A nanobody against the strand surface of a YwqK family antitoxin

The surface that this nanobody covers on the YwqK family antitoxin of Helicobacter bilis is built from beta strands and neighbouring loops, with aromatic and aliphatic side chains set among polar and charged ones. All structures and effects on binding described here are computed by a structure prediction model, and none has been measured in a laboratory.

The target sequence is MQGSCKGILKHGKFVGYYPSGILAWEVHYKDDKLHGRFSHFYPNGSPHFTGFYKDGVLHGDFTQYARDNTALKTTFKKGVLHNWLYVITEGKRIQALQYYYGKLTAQKYLN

The starting nanobody is QVKLEESGGGSVQTGGSLRLTCAASGRTISNFAMGWFRQAPGKEREFVSGINWDGSRTGYADSVKGRFTISRDNAKNTVDLQMNSLKPEDTAIYYCAASYLAILRLSESQYLYWGQGTQVTVSS

Co-folded model of the target and the binder:
């Protein structure tokens, strides 16, 4: 685990590695709170999920990649799902879920 | 697309132990976060425990911390809940659930696939 501090507070980019030496994650802090872009990687180095934090909570676009060619794209607001969550297989949206501040309000299958 | 079946429920005395198993079929659960929820008579369904896709992060409701342990076996396509030091307050129908998000989430609305539930009854 490598990063920097400002006094006793975390600030800036922090990274972590698997025992293999492959990058496992990158995060950003602002005054000891997660803030800005973050990314996580599978042990083989391929992308797993990425998104944004704002003042310690998930906020903004979020993308997740599964090993079976499925991807998930969604948005967080104030730490909860907000707006659409899309399940994508081989480049095509196959399912969509709509959230309003963490509550599921709609669901549909896409062909 | 994912079918979840709970087993291991039953009746025990206060202080006893039970192990619940959630077996998945249709798709591997290695891409899902998994959770256990419970519903006691006359109450809303509540979060009990959850586990992220590779088992590296777990979460527990305060009422079960230190007594319940969640684990997963992606090769067997199962998730277990070991319940120790059971109390009458743990009496409920226990449900297994799966979320598309691989990261652990506590909200019921994140879970799209649900089992039919298994009864756990703890007597005095």
């Amino acid at each position: 685990m490598q990063g920097s501090c400002k006094g006793i507070l975390k600030h800036g980019k922090f990274v972590g590695y698997y025992p293999s030496g492959i990058l496992a994650w990158e995060v950003h802090y602002k005054d000891d709170k997660l803030h800005g872009r973050f990314s996580h990687f599978y042990p083989n180095g391929s992308p797993h999920f990425t998104g944004f934090y704002k003042d310690g909570v998930l906020h903004g676009d979020f993308t997740q990649y599964a090993r079976d060619n499925t991807a998930l794209k969604t948005t967080f607001k104030k730490g909860v799902l907000h707006n659409w969550l899309y399940v994508i297989t081989e480049g095509k949206r196959i399912q969509a879920l709509q959230y309003y501040y963490g509550k599921l309000t709609a669901q549909k299958y896409l062909n | 697309q994912v079918k979840l079946e709970e087993s291991g429920g039953g009746s025990v005395q206060t202080g006893g132990s039970l192990r619940l198993t959630c077996a998945a079929s249709g798709r591997t659960i290695s891409n899902f976060a998994m959770g256990w929820f419970r519903q006691a008579p006359g109450k809303e369904r509540e979060f009990v425990s959850g586990i992220n896709w590779d088992g590296s992060r777990t979460g527990y409701a305060d009422s079960v911390k230190g007594r319940f342990t969640i684990s997963r076996d992606n090769a067997k396509n199962t998730v277990d809940l070991q319940m120790n030091s059971l109390k009458p307050e743990d009496t409920a129908i226990y449900y297994c659930a799966a979320s598309y998000l691989a990261i652990l989430r506590l909200s019921e609305s994140q879970y799209l696939y649900w089992g039919q539930g298994t009864q756990v009854t703890v007597s005095s």

Residues are numbered sequentially along each chain, without an antibody numbering scheme. In the starting model, the binder's CDR1 loop lies by target A66 and D68, CDR2 meets target Y42 and H48, and CDR3 spreads over the strands. Each trial alters the incumbent, the best design so far, and is compared with it. Substitutions always refer to the binder.

The first trial, S107R, is predicted to be deleterious. The serine only grazes target G102, in a loop. The model cannot place the arginine variant reliably, so the contacts do not explain the loss.

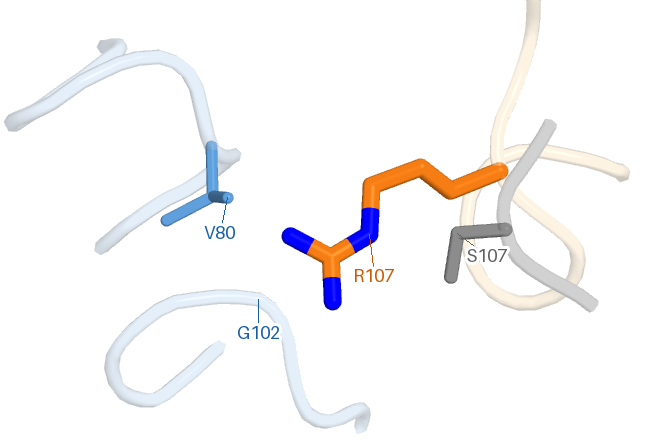
S107R beside target V80 and G102, with the old side chain in gray, the new one in orange and target residues in blue. The close-ups each come from a single predicted structure, whose polar contacts are dashed; a bond that most other predictions lack is treated as absent in the text.

With N31G, predicted affinity decreases. The CDR1 asparagine rests against target A66, whereas the variant has no dependable binding geometry. Glycine removes the side chain and frees the backbone, and either effect could be responsible.

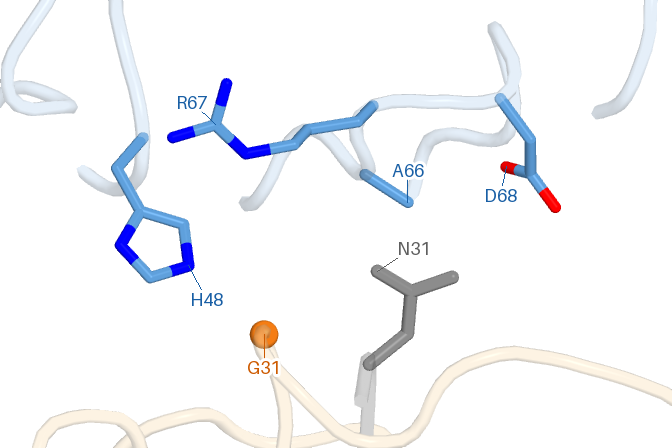
N31G with target H48, A66, R67 and D68.

Y100A lowers predicted affinity. This CDR3 tyrosine lies against target L72, V87 and Q95, hydrogen bonds to Q95, and bonds through its backbone to target Q64. The variant's placement is uncertain, but a methyl group is probably too small to cover this largely nonpolar patch.

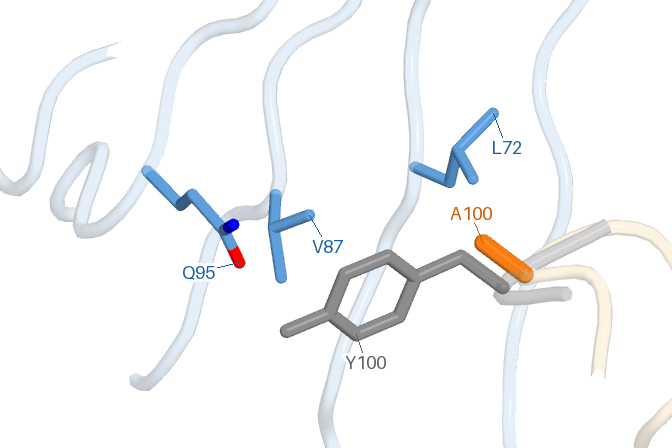
Y100A with target L72, V87 and Q95.

R27Y is predicted to be strongly deleterious. The CDR1 arginine forms a salt bridge with target D68, which a neutral tyrosine cannot reproduce. No reliable complex emerges, so loss of the charge pair is a likely but inferred cause.

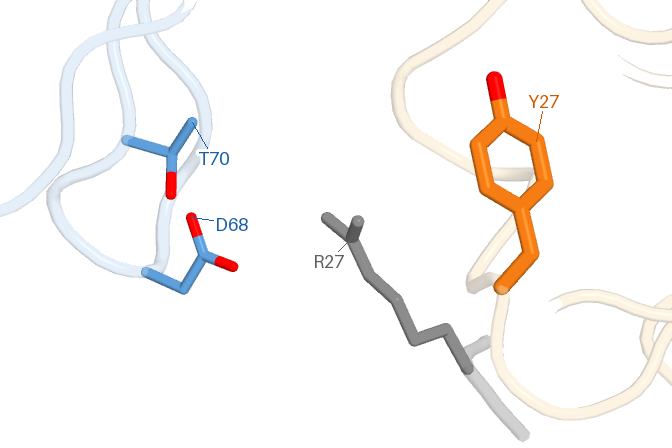
R27Y with target D68 and T70.

For Y100W+R105K+S109K+L112D, all in CDR3, predicted affinity decreases. Besides the tyrosine's contacts, the incumbent has hydrogen bonds from binder R105 to the backbone of target G79 and from binder S109 to target Y99 and G102, while binder L112 touches target L97. A carboxylate would suit that leucine poorly, but the new contacts are unresolved and no substitution can be singled out.

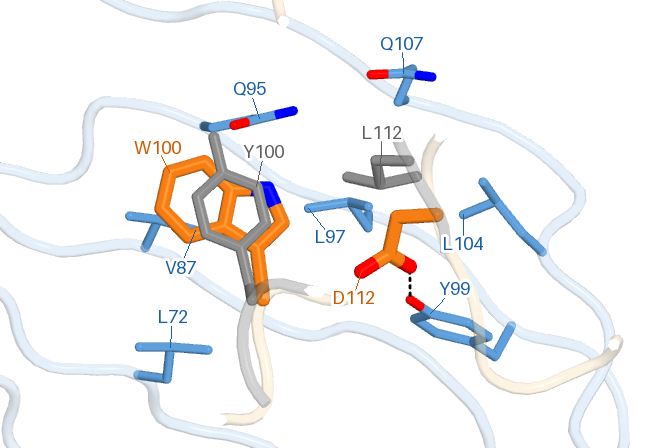
Y100W+L112D with target residues including L72, V87, Q95 and L97.

S109T is predicted to be deleterious. The serine bonds through its backbone to target Y99 and also bonds to the backbone of target G102. Threonine keeps a hydroxyl, but its branching methyl may fit this arrangement poorly, a guess that the uncertain variant model cannot confirm.

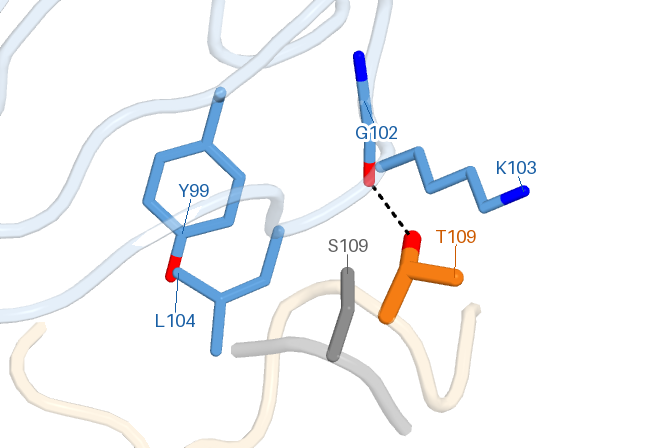
S109T with target Y99, G102, K103 and L104.

N31R+I103W+S109W+L112F sharply decreases predicted affinity. In the incumbent, binder I103 nestles against target F49 and F62, and the other positions meet target A66, Y99, G102 and L97. Every replacement is larger, so crowding is plausible, although the model settles on no arrangement that would locate it.

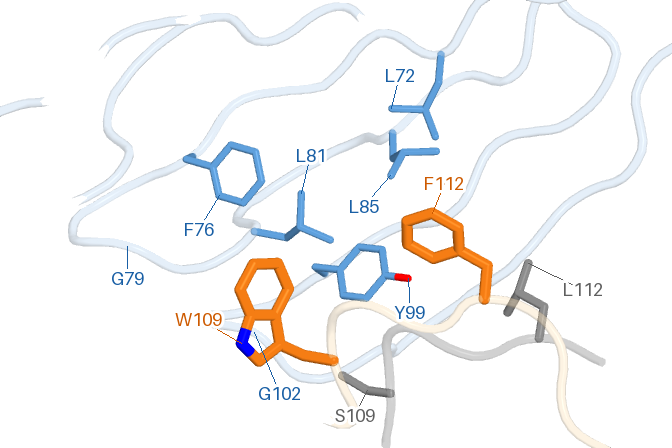
S109W+L112F with target residues including L81, L85, Y99 and G102.

The combination W53F+L101M+S109R+L112I is predicted to be deleterious. Binder W53 in CDR2 originally lies against target Y42 and H48, and binder L101 against target F62 and L72. Three substitutions keep nonpolar character while changing shape, and the fourth replaces a small serine with a long cation. Without a trustworthy complex, the cause remains open.

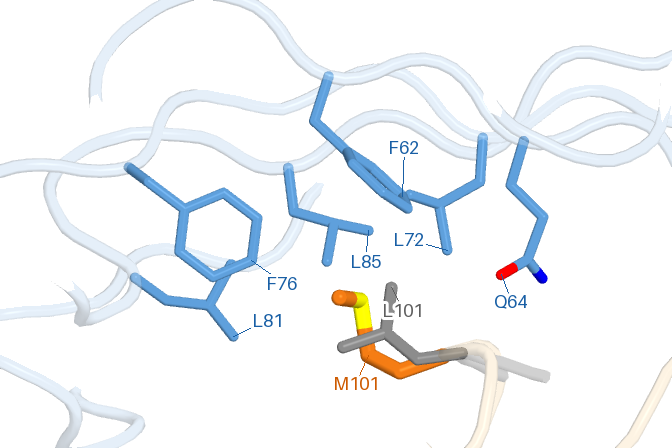
L101M with target residues including F62, Q64 and L72.

With A102L+I103S+Q110W+L112D, predicted affinity falls steeply. Binder A102 has a backbone hydrogen bond to target Q64, and binder Q110 leans on target L81. Both become bulkier, while the nonpolar partners of target F49, F62 and L97 become polar. Either change could spoil the fit, and the new contacts cannot be assigned.

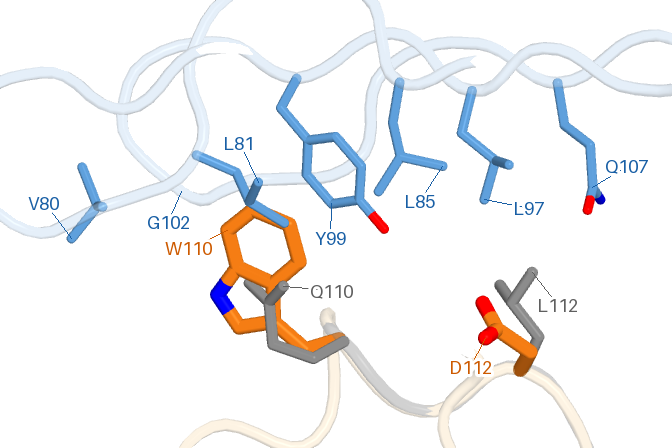
Q110W+L112D, with the variant laid onto the incumbent's pose, near target residues including L81, L97 and Y99.

A102F alone decreases predicted affinity. Phenylalanine could in principle keep the backbone bond to target Q64, which suggests that the difficulty is room for the ring. The variant is not positioned well enough to check this.

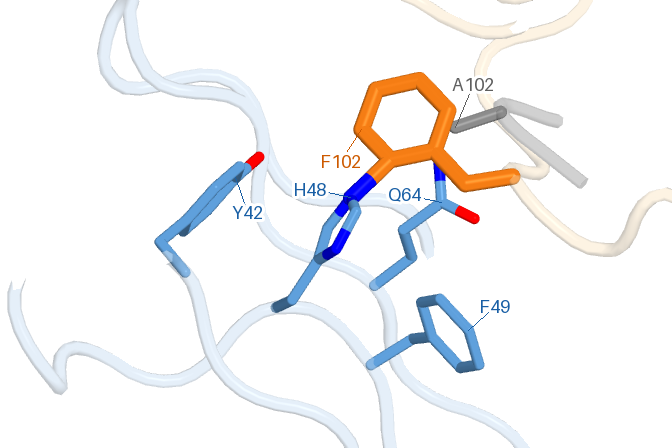
A102F with target Y42, H48, F49 and Q64.

Y100K+R105A+S109N+Y113S is predicted to be roughly neutral. Binder K100 keeps the backbone bond to target Q64 and contact with V87, presumably through its methylene chain, but gives up L72 and Q95. Binder N109 retains the bond to target Y99 and loses that to G102. Binder A105 and S113 make no lasting contact, dropping the bond to target G79 and a faint touch on Q95, while binder W53 trades target Y42 for F49. Several side chain contacts thus appear dispensable in this combination. The starting design remains the incumbent.

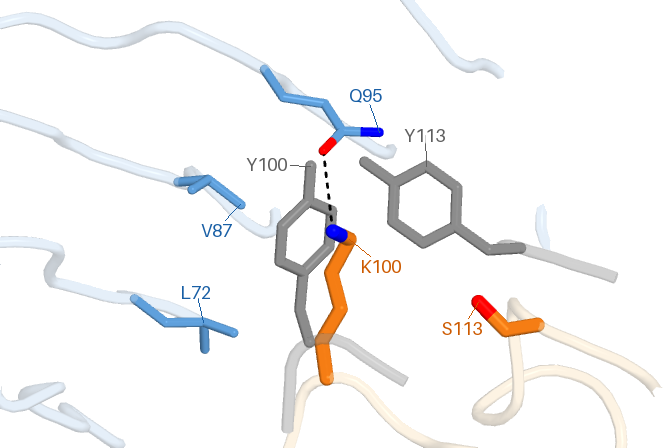
Y100K+Y113S with target L72, V87 and Q95.

L101Q brings a large decrease in predicted affinity. The leucine sits against target F62 and L72, whose side chains offer an amide no hydrogen bonding partner. The variant finds no convincing placement, consistent with a cost for burying a polar group there.

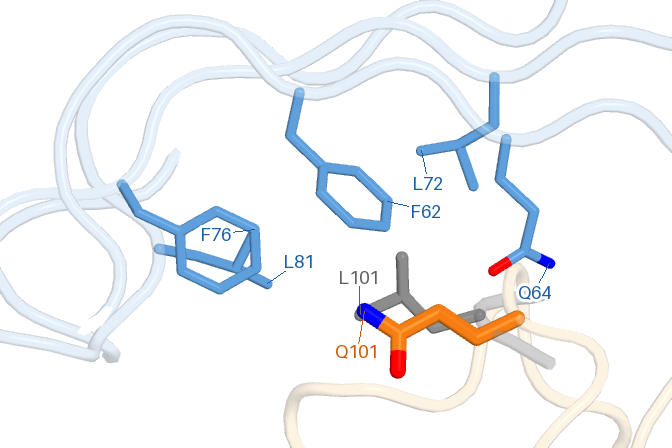
L101Q with target F62, Q64, L72, F76 and L81.

With N31D+Y100L+R105L+S107R, predicted affinity increases greatly. Where the asparagine simply rested on target A66, binder D31 forms a salt bridge with target R67, hydrogen bonds to its backbone, and both touches and bonds to target Y42. Binder L100 keeps target Q64 and L72 but loses V87 and Q95. Binder L105 gives up the bond to target G79 without a stable replacement, and binder R107 reaches target V80.

The polar network around the aspartate is an attractive explanation, but no variant isolates it. S107R was predicted to be deleterious alone, so its effect either depends on context or is outweighed here. All four substitutions pass into the new incumbent.

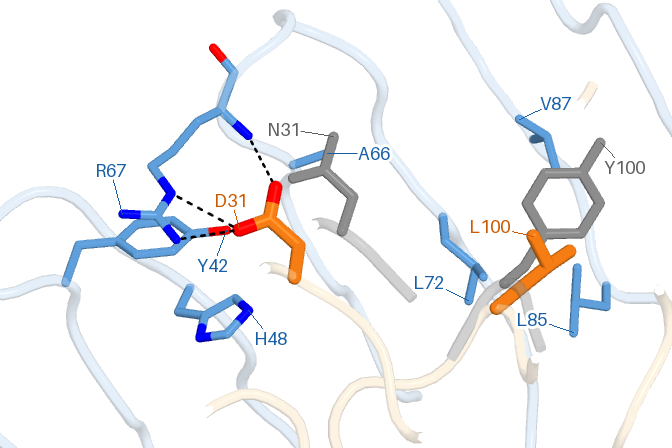
N31D+Y100L with target residues including Y42, R67, L72 and V87.

F32Y is predicted to be beneficial. The CDR1 phenylalanine only brushes target Q64 and A66, whereas tyrosine settles against A66 and hydrogen bonds to target D68. Elsewhere, binder D31 gains a backbone bond to target H48 and packing against R67, binder L105 meets target F76, and binder L100 loses target L72. The added hydroxyl probably secures CDR1 while preserving the ring's shape. This substitution joins the incumbent.

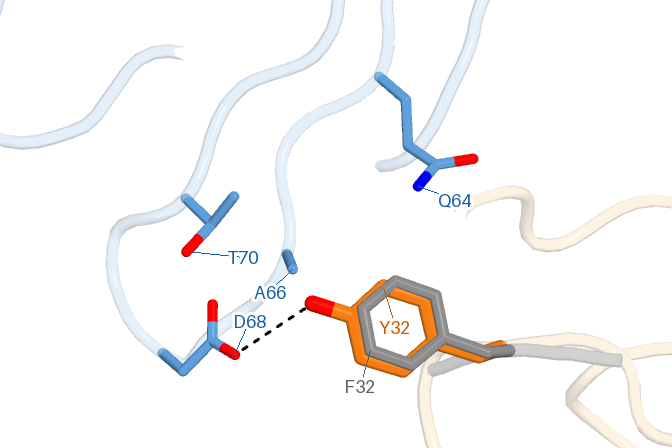
F32Y with target Q64, A66, D68 and T70.

Y32L+W53S+R107S+Q110W is predicted to be strongly deleterious. It removes the hydroxyl that bonds to target D68, the indole covering target Y42, H48 and F49, and the arginine that now bonds to the backbone of target Y101 and touches G102. It also adds bulk beside target L81. The resulting complex is too uncertain to apportion the loss, and the incumbent stands.

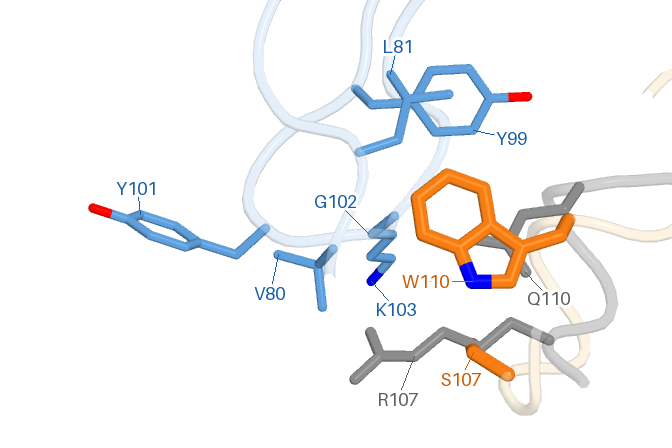
R107S+Q110W with target residues including V80, L81, Y101 and G102.

For L100I+L101I+R107K+L112M, predicted affinity decreases sharply. Binder I100 keeps the bond to target Q64 and regains L72, while binder I101 holds target F62 and L72 but loses L81. Binder K107 exchanges target Y101 and G102 for V80, and binder M112 and I103 gain packing against target L97 and L58, respectively. In CDR1, however, binder D31 loses its contacts with target Y42 and its backbone bond to H48. Conservative changes in CDR3 may together shift the nanobody enough to weaken another loop's fit. None is retained.

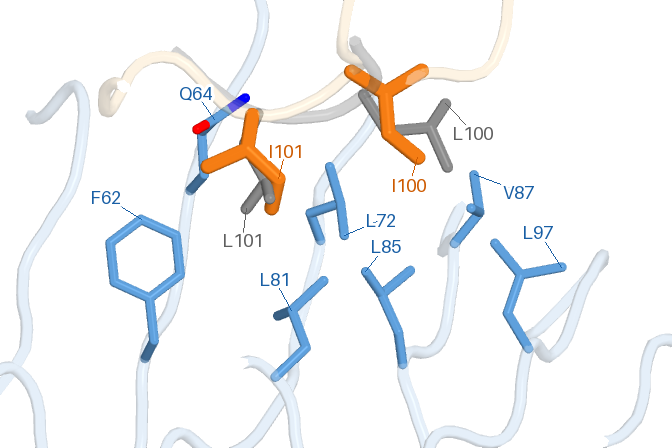
L100I+L101I with target residues including F62, Q64, L72 and L81.

The best design overall carries N31D+F32Y+Y100L+R105L+S107R. Its interface is modelled with confidence, and its predicted affinity is far above that of the starting nanobody.

Its sequence is QVKLEESGGGSVQTGGSLRLTCAASGRTISDYAMGWFRQAPGKEREFVSGINWDGSRTGYADSVKGRFTISRDNAKNTVDLQMNSLKPEDTAIYYCAASLLAILLLRESQYLYWGQGTQVTVSS

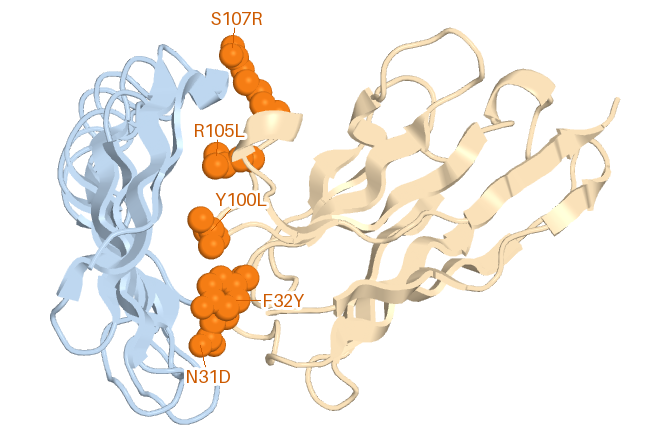
The final complex, with the target in pale blue, the binder in pale orange and side chains that differ from the start as orange spheres.

The predictions favor a binder that meets this target's charged loop with complementary polar groups and its strands with well-fitted nonpolar ones. In CDR1, that means arginine at 27 and tyrosine at 32 for target D68, with aspartate at 31 for target R67 and Y42. Binder W53, L101, I103 and L105 cover the patch that includes target F49, F62, L72, F76 and L81, while the backbone at binder 100 and 102 bonds to target Q64. Single substitutions support the choices at 27, 32 and 101, whereas those at 31, 53, 103 and 105 rest on modelled contacts and combined changes.

The predictions also favor a small residue at binder 102, serine over threonine at 109, and more than a methyl group at 100, though not necessarily a ring. They disfavor glycine at 31, loss of the charge at 27, a polar side chain at 101, and repacking of CDR3 that comes at the expense of the hydrogen bonds of CDR1.